The target is a bacterial SnoaL-like domain-containing protein.

Target sequence: MARATAENNGPLSRIVVRYADMMERLVAKAKENGFTAADWEPLAELVAVDEFKRVGCFREVMSWSEYTAFLTGWACSTAFASTLRRITEVPGLVYYEIEERHTREGQLTVVDTLSVFEFNKAGKLCKLNVYLQREL

Starting nanobody, numbered sequentially along the chain: EVQLVESGGGLVQPGGSLRLSCTTSTSLSFMRSLGWYRQAPGKQRELVASISYDGRINYADSMKGRFTISRDNARNTVFLEMNNLTTEDTAVYYCNAKFAVMSDPLIDYWGQGTQVTVSS

A model of the two together, with the target as the first chain:
């Protein structure tokens, strides 16, 4: 499913689609020389950076600056693509279900995730919770 | 980038004790697991002890009762207390941290190692 079709789900869904598209484009750009944490600025425009918290799939909690520091290392070493399975919008929240495909040192890893995007009153992303399905 | 620096290695007599420390450049709470591995000359690197993010501890069978892994989140430091050392414990000891940024795969971070030598 193309993410562009999911934009019709609602206004917060449009923001999530923009976020996801920017993420994949920036990860592709990270293979070029000179990529740093500052290159995440296009994503930061969608985010309430001072209040942002990400809770990852093993309950680690990161601020925006902590998260983008780790993203930089990951993006430089990993090819990333995804397929949208379902997007659901309710007031203040978007449930974003994808298949993630990671290629690192020639190894492909495929997982399914649910990302819950939470928005503040200004329409900025303020919380991102990630839940993982994978084989044991 | 996550950096890990080990310290506390050295020369000790059989039956002696050492405490290894590993300081990380970032919060320990971000890591899926933290651990110690060792590698003796001519051997494969092997697990000594690990702590998962939920606090579960795993020891290699030969280390149970002699070694204790612990952590201090406030100081970003992981410890390995080693007691009743024998010459078979002579190795380079490596600090390890595992993390997954997006969801998978796990990324390993390693220190440069600290030498432990047990000799009479």
């Amino acid at each position: 499913m193309a993410r562009a079709t999911a934009e019709n789900n609602g206004p917060l869904s449009r923001i999530v689609v923009r976020y996801a598209d920017m993420m994949e484009r920036l990860v592709a750009k990270a293979k070029e020389n000179g990529f740093t944490a500052a290159d995440w600025e296009p994503l930061a425009e969608l985010v309430a950076v001072d209040e942002f918290k990400r809770v990852g799939c093993f309950r680690e909690v990161m601020s925006w600056s902590e998260y983008t520091a780790f993203l930089t290392g990951w993006a430089c070493s990993t090819a990333f693509a995804s397929t949208l399975r379902r997007i659901t919008e309710v007031p203040g929240l978007v449930y974003y279900e994808i298949e993630e495909r990671h290629t690192r040192e020639g190894q492909l890893t495929v997982v399914d995730t649910l990302s819950v995007f939470e928005f503040n009153k200004a329409g900025k992303l303020c919380k991102l919770n990630v839940y993982l399905q994978r084989e044991l | 980038e996550v950096q890990l620096v080990e310290s506390g290695g050295g020369l000790v007599q059989p039956g002696g004790s050492l405490r290894l420390s590993c300081t990380t450049s970032t919060s320990l709470s971000f890591m899926r697991s933290l651990g110690w591995y060792r590698q003796a000359p001519g051997k494969q690197r092997e697990l000594v002890a690990s702590i998962s993010y939920d606090g579960r501890i795993n020891y290699a069978d030969s280390m149970k009762g002699r070694f204790t892994i612990s952590r201090d989140n406030a100081r970003n430091t992981v410890f390995l207390e080693m007691n009743n050392l024998t010459t078979e414990d002579t190795a380079v000891y490596y600090c390890n941290a595992k993390f997954a940024v997006m969801s998978d795969p796990l990324i390993d971070y390693w220190g440069q190692g600290t030498q432990v030598t047990v000799s009479s």

All the structures and binding effects here come from computation, not measurement.

The first trial, Phe30→Tyr/Tyr53→Lys/Ser103→Phe, appears to impair predicted binding severely. In the parent, the starting nanobody, Phe30 in CDR1 rests on the target's Met62, Glu66 and Phe70. Tyr53 in CDR2 meets the target's Phe58, and Ser103 in CDR3 grazes several strand residues. The variant has no reliable pose, and no single mutation can be blamed.

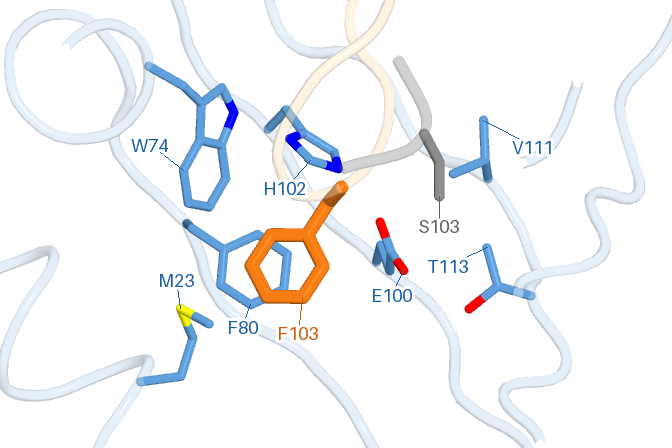
Ser103→Phe laid onto the parent's pose near the target's Trp74, Glu100 and His102, with the old side chain gray, the new one orange and target residues blue. These views use one predicted model apiece and draw its polar contacts as dashes; the text follows the consensus of the predictions, so the two can differ.

If Arg32→Met is made in CDR1, binding is likely to be poorer. The arginine lies against the target's Phe58, close to the like-charged Arg134. Removing that repulsion might seem helpful, yet the methionine variant cannot be placed with confidence.

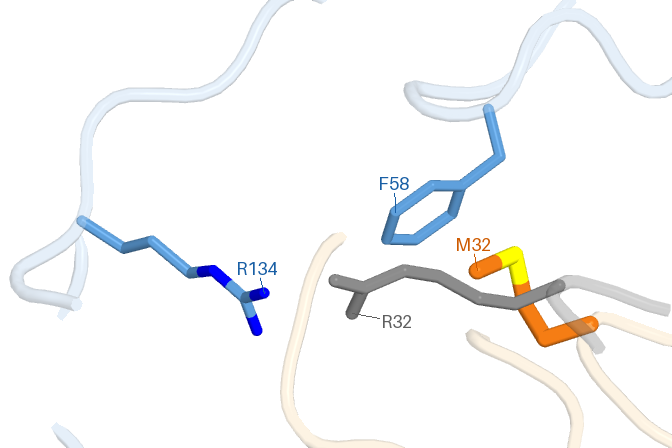
Arg32→Met with the target's Phe58 and Arg134.

Apply Arg32→Tyr/Met102→Phe, and predicted binding goes down. The parent's Met102, in CDR3, touches the target's helix at Leu71 and Trp74. An aromatic ring could suit those hydrophobic neighbors, but Arg32 is lost too, and the uncertain pose cannot separate the effects.

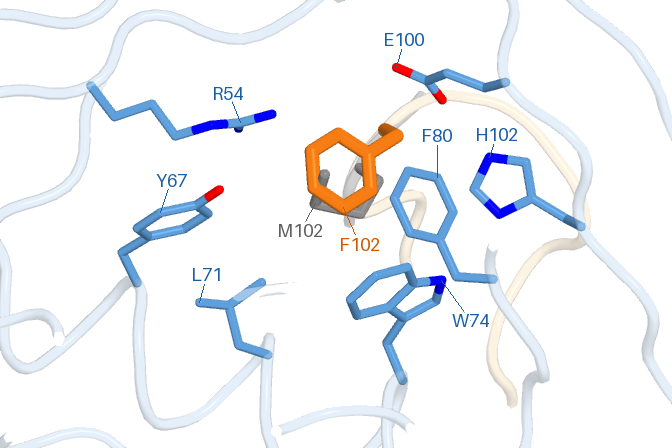
Met102→Phe among the target's Leu71, Trp74, Phe80 and His102.

Modelled binding after Phe30→Tyr alone is much weaker, with no dependable pose. The only addition is a hydroxyl, which suggests that the spot by the target's Met62 and Phe70 has little tolerance for extra length or polarity. This mutation could by itself account for the first trial.

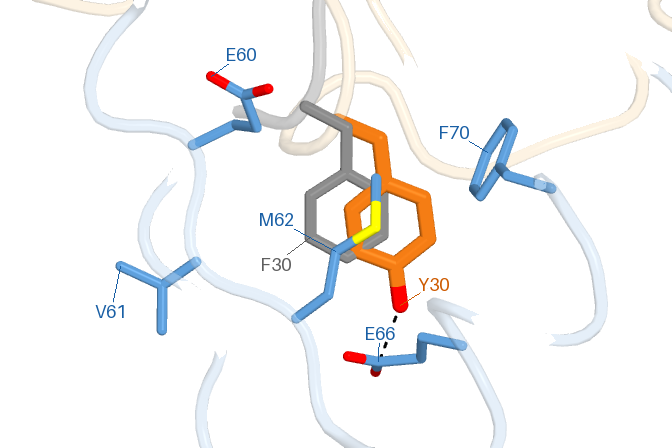
Phe30→Tyr beside the target's Met62, Glu66 and Phe70.

Ser29→Glu/Phe30→Leu/Ile107→Asn appears to have little effect on predicted binding. Leucine keeps the phenylalanine's partners, so a ring seems optional there. Glu29, like the serine, only brushes the target's Glu60, while Asn107 in CDR3 trades packing against the target's Arg104 for a hydrogen bond. Other CDR3 contacts shift, and the parent stays.

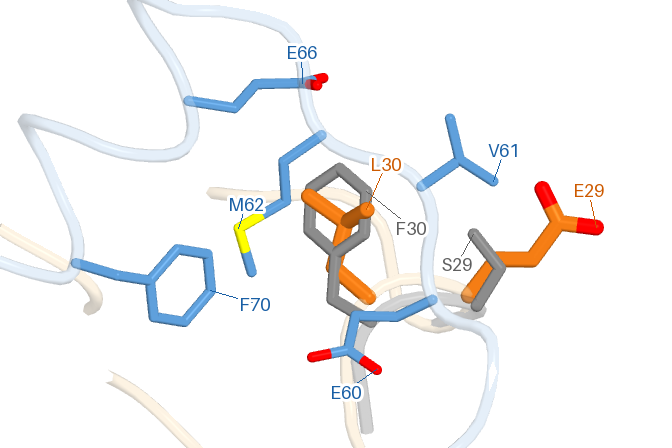
Phe30→Leu and Ser29→Glu near the target's Glu60, Met62 and Phe70.

If Ser29→Lys/Phe30→Lys/Val101→Trp is made, binding is likely to be far poorer. The parent's Val101 nestles against the target's Phe70, Leu71 and Trp74, and its backbone hydrogen-bonds to Arg54. Tryptophan may crowd that site, or a charge may be unwelcome at binder position 30; no trustworthy pose emerges to decide.

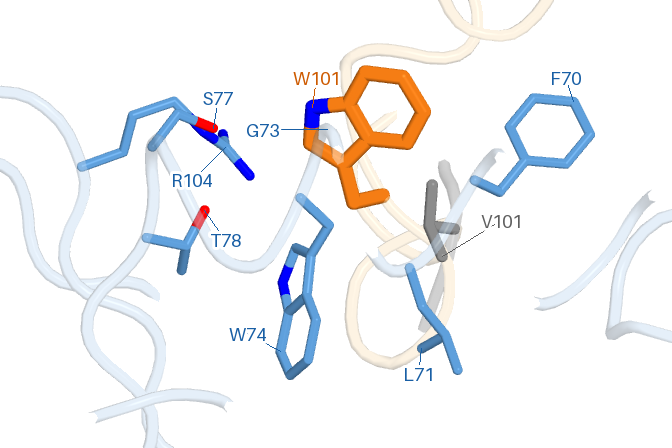
Val101→Trp with the target's Phe70, Leu71 and Trp74.

With Phe30→Trp applied, computed binding drops sharply and the pose becomes uncertain. Since leucine was tolerated and tyrosine was not, the site on the target's Met62 and Phe70 seems to prefer a nonpolar side chain no larger than phenylalanine.

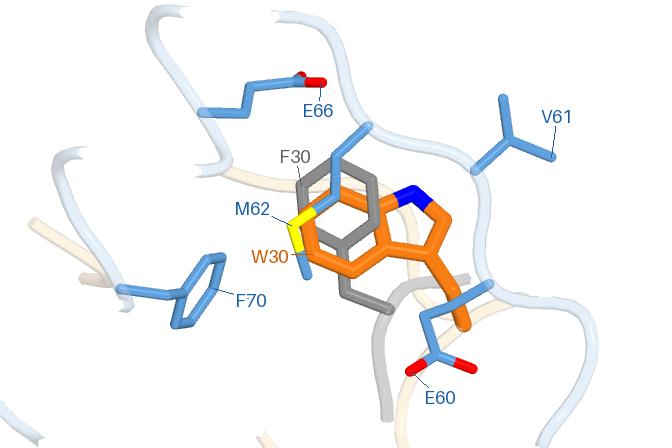
Phe30→Trp against the target's Met62, Glu66 and Phe70.

Predicted binding after Met31→Leu/Asp104→Gly is stronger, and this design becomes the parent. Both positions actually lose contacts. In CDR1, Leu31 gives up methionine's hold on the target's Phe70. In CDR3, Asp104 had a salt bridge to the target's Arg134, a backbone hydrogen bond to His102, and packing with Thr109 and Val111; glycine merely skims His102. The binder's Val101 also loses its hydrogen bond, while its Met102 reaches the target's Tyr67. Glycine may let the loop settle differently, but neither mutation is tested alone.

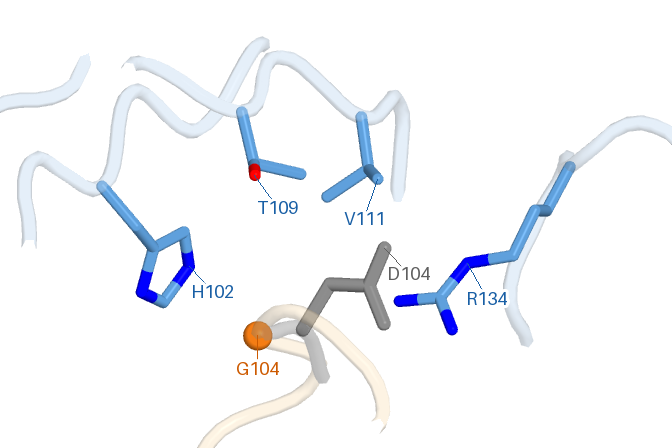
Asp104→Gly near the target's His102, Thr109, Val111 and Arg134.

Arg32→Ile appears to impair modelled binding greatly, leaving no credible pose. Every replacement of this arginine has now fared worse. Its long, charged side chain may suit the target's Phe58, since arginine can stack on aromatic rings.

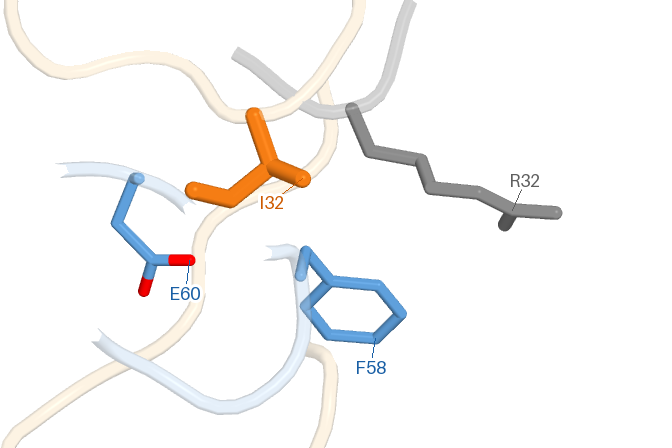
Arg32→Ile beside the target's Phe58 and Glu60.

If Ala100→Gly/Met102→Leu is made, binding is likely to be much poorer. The parent's Ala100 only grazes the target's Phe58 and Glu60, but Met102 sits among its Tyr67, Leu71, Trp74 and Phe80. Glycine could loosen CDR3, or branched leucine could fit this pocket badly; the pose is too uncertain to tell.

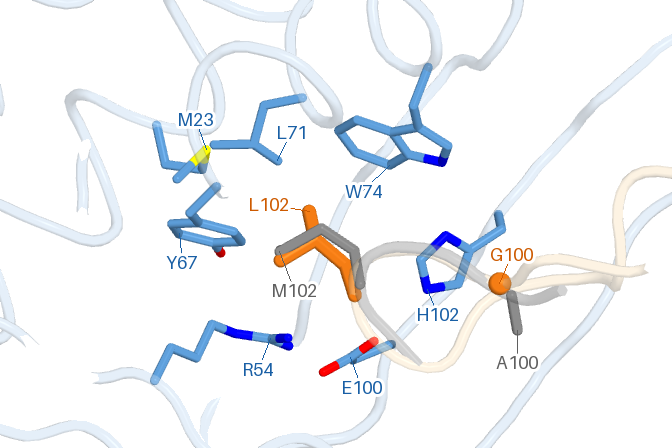
Met102→Leu and Ala100→Gly, with the target's Tyr67, Leu71 and Trp74.

Apply Ser103→Arg/Pro105→Arg, and predicted binding falls steeply. The parent's Ser103 lies near the target's Val111, Val130 and Leu132, and Pro105 leans on its His102 and Thr109. Long, charged side chains plausibly suit this partly hydrophobic strand surface poorly, though no firm pose confirms it.

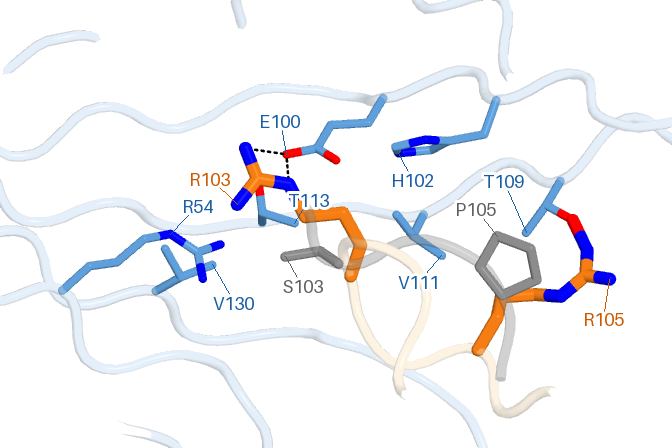
Ser103→Arg and Pro105→Arg by the target's Glu100, His102, Thr109 and Val111.

Computed binding after Tyr53→Thr/Ala100→Trp/Met102→Tyr is far weaker, with no convincing pose. The trial removes a ring that met the target's Phe58, adds great bulk in place of alanine, and offers a hydroxyl to the hydrophobic pocket. Any of these could be costly.

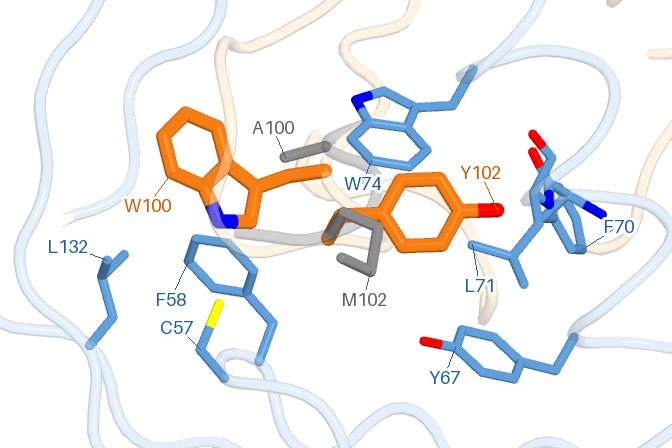
Met102→Tyr and Ala100→Trp amid the target's Phe58, Phe70, Leu71 and Trp74.

Phe30→Arg/Met102→Val appears to weaken predicted binding drastically, and the binder cannot be reliably placed. Arginine brings a charge where only nonpolar residues have held up, and valine may be too short to reach the target's Trp74 and Phe80.

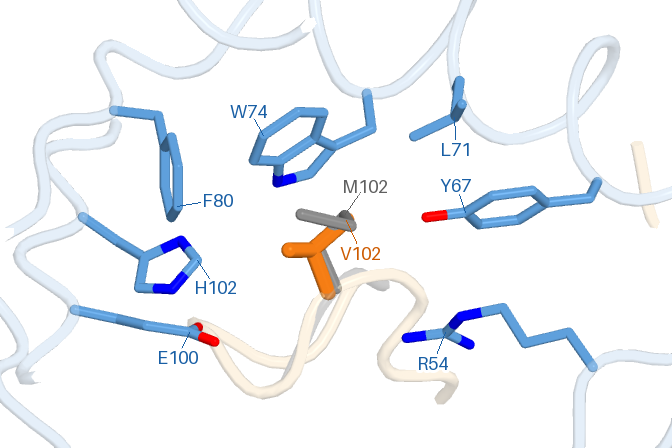
Met102→Val among the target's Leu71, Trp74 and Phe80.

If Leu106→Ser/Ile107→Leu is made in CDR3, binding is likely to be far poorer, with the pose in doubt. The parent's Leu106 hardly meets the target's Arg134, and Ile107 rests on its Arg104. These modest contacts do not explain so large a loss.

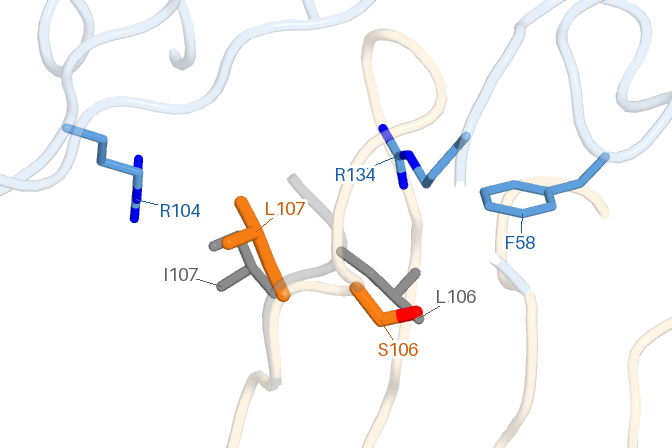
Ile107→Leu and Leu106→Ser laid onto the parent's pose near the target's Phe58, Arg104 and Arg134.

With Phe30→Lys applied alone, modelled binding goes down steeply. The lysine still touches the target's Met62, forms a salt bridge with Glu66 and hydrogen-bonds to the Val61 backbone, but it loses Phe70. The new polar contacts apparently cannot replace that hydrophobic packing.

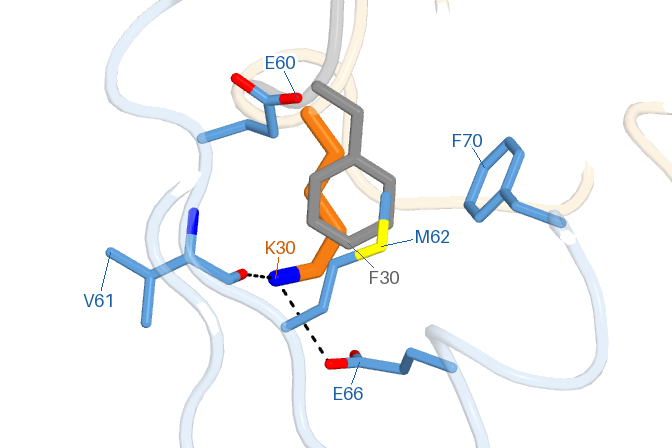
Phe30→Lys with the target's Val61, Met62, Glu66 and Phe70.

Predicted binding after Phe99→Met is stronger, making this the new parent. The CDR3 phenylalanine touched the target's Met62 and Phe70, whereas methionine keeps only Phe70. Meanwhile the binder's Met102 gains the target's Met23, so a slimmer, more flexible residue at 99 may help the loop seat itself.

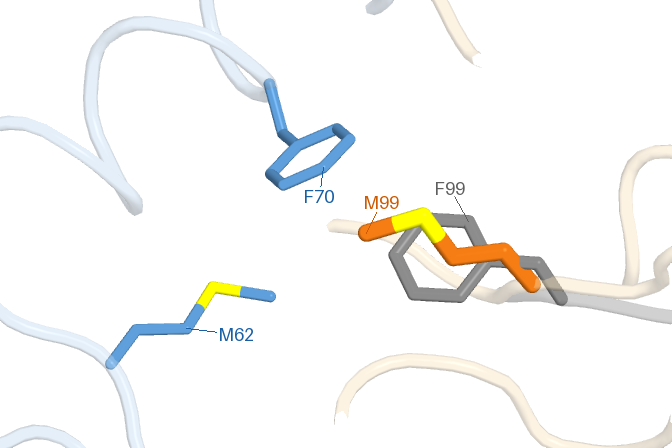
Phe99→Met beside the target's Met62 and Phe70.

Met102→Phe/Pro105→Val appears to leave predicted binding about the same, so the parent stays. The ring keeps the target's Met23, Trp74 and Phe80, loses Leu71, and adds Glu100 and His102. The residue's backbone hydrogen bond switches from His102 to Arg54. Val105 keeps proline's partners and adds the target's Val111. The binder's Ser103 now hydrogen-bonds to the target's Glu100, and Ile107 reaches Trp74, all without a net gain.

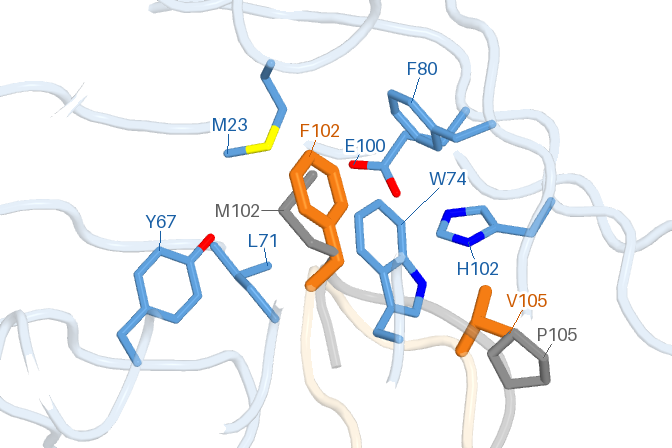
Met102→Phe and Pro105→Val, with the target's Met23, Trp74, Phe80 and His102.

If Val101→Pro/Met102→Phe/Pro105→Val is made, binding is likely to be better, and the design is kept. It differs from the previous variant only by Pro101, so proline tips the balance in this setting. It stays against the target's Phe70 and Trp74 but releases Leu71, which the binder's Phe102 now touches. The previous variant's new contacts recur. Proline may stiffen CDR3 in a shape that fits the ring into its pocket.

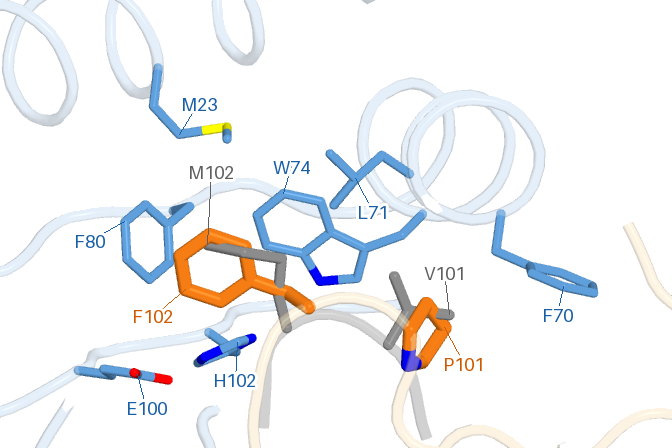
Met102→Phe and Val101→Pro among the target's Phe70, Leu71, Trp74 and Phe80.

That design is the best overall. It carries Met31→Leu/Phe99→Met/Val101→Pro/Met102→Phe/Asp104→Gly/Pro105→Val, has a confidently modelled interface, and is predicted to bind far better than the start.

Final sequence: EVQLVESGGGLVQPGGSLRLSCTTSTSLSFLRSLGWYRQAPGKQRELVASISYDGRINYADSMKGRFTISRDNARNTVFLEMNNLTTEDTAVYYCNAKMAPFSGVLIDYWGQGTQVTVSS

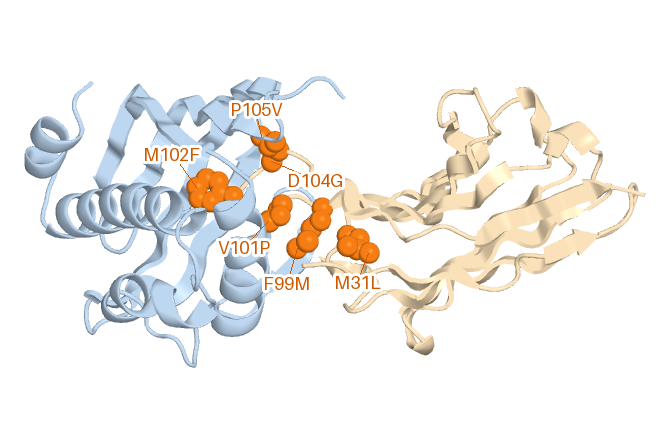
The final complex, with the target pale blue, the binder pale orange and the side chains that differ from the start as orange spheres.

The predictions favor a binder that covers the target's hydrophobic patch around Met62, Phe70 and Trp74 with nonpolar side chains of the proper size. That means phenylalanine, or perhaps leucine, at binder position 30, methionine at 99 and proline at 101. At 102, methionine or phenylalanine fills the pocket lined by the target's Met23, Leu71, Trp74 and Phe80, with phenylalanine doing best alongside Pro101 and Val105. The best design also keeps Arg32 and Tyr53 on the target's Phe58, small residues at 103 and 104, and Ile107 against the target's Trp74 and Arg104.

The predictions argue against larger or charged residues at binder position 30, even one that forms a salt bridge, and against hydrophobic replacements for Arg32. Bulky residues at 100, 101 and 103, and leucine, valine or tyrosine at 102, also look risky, though each was tried only alongside other mutations.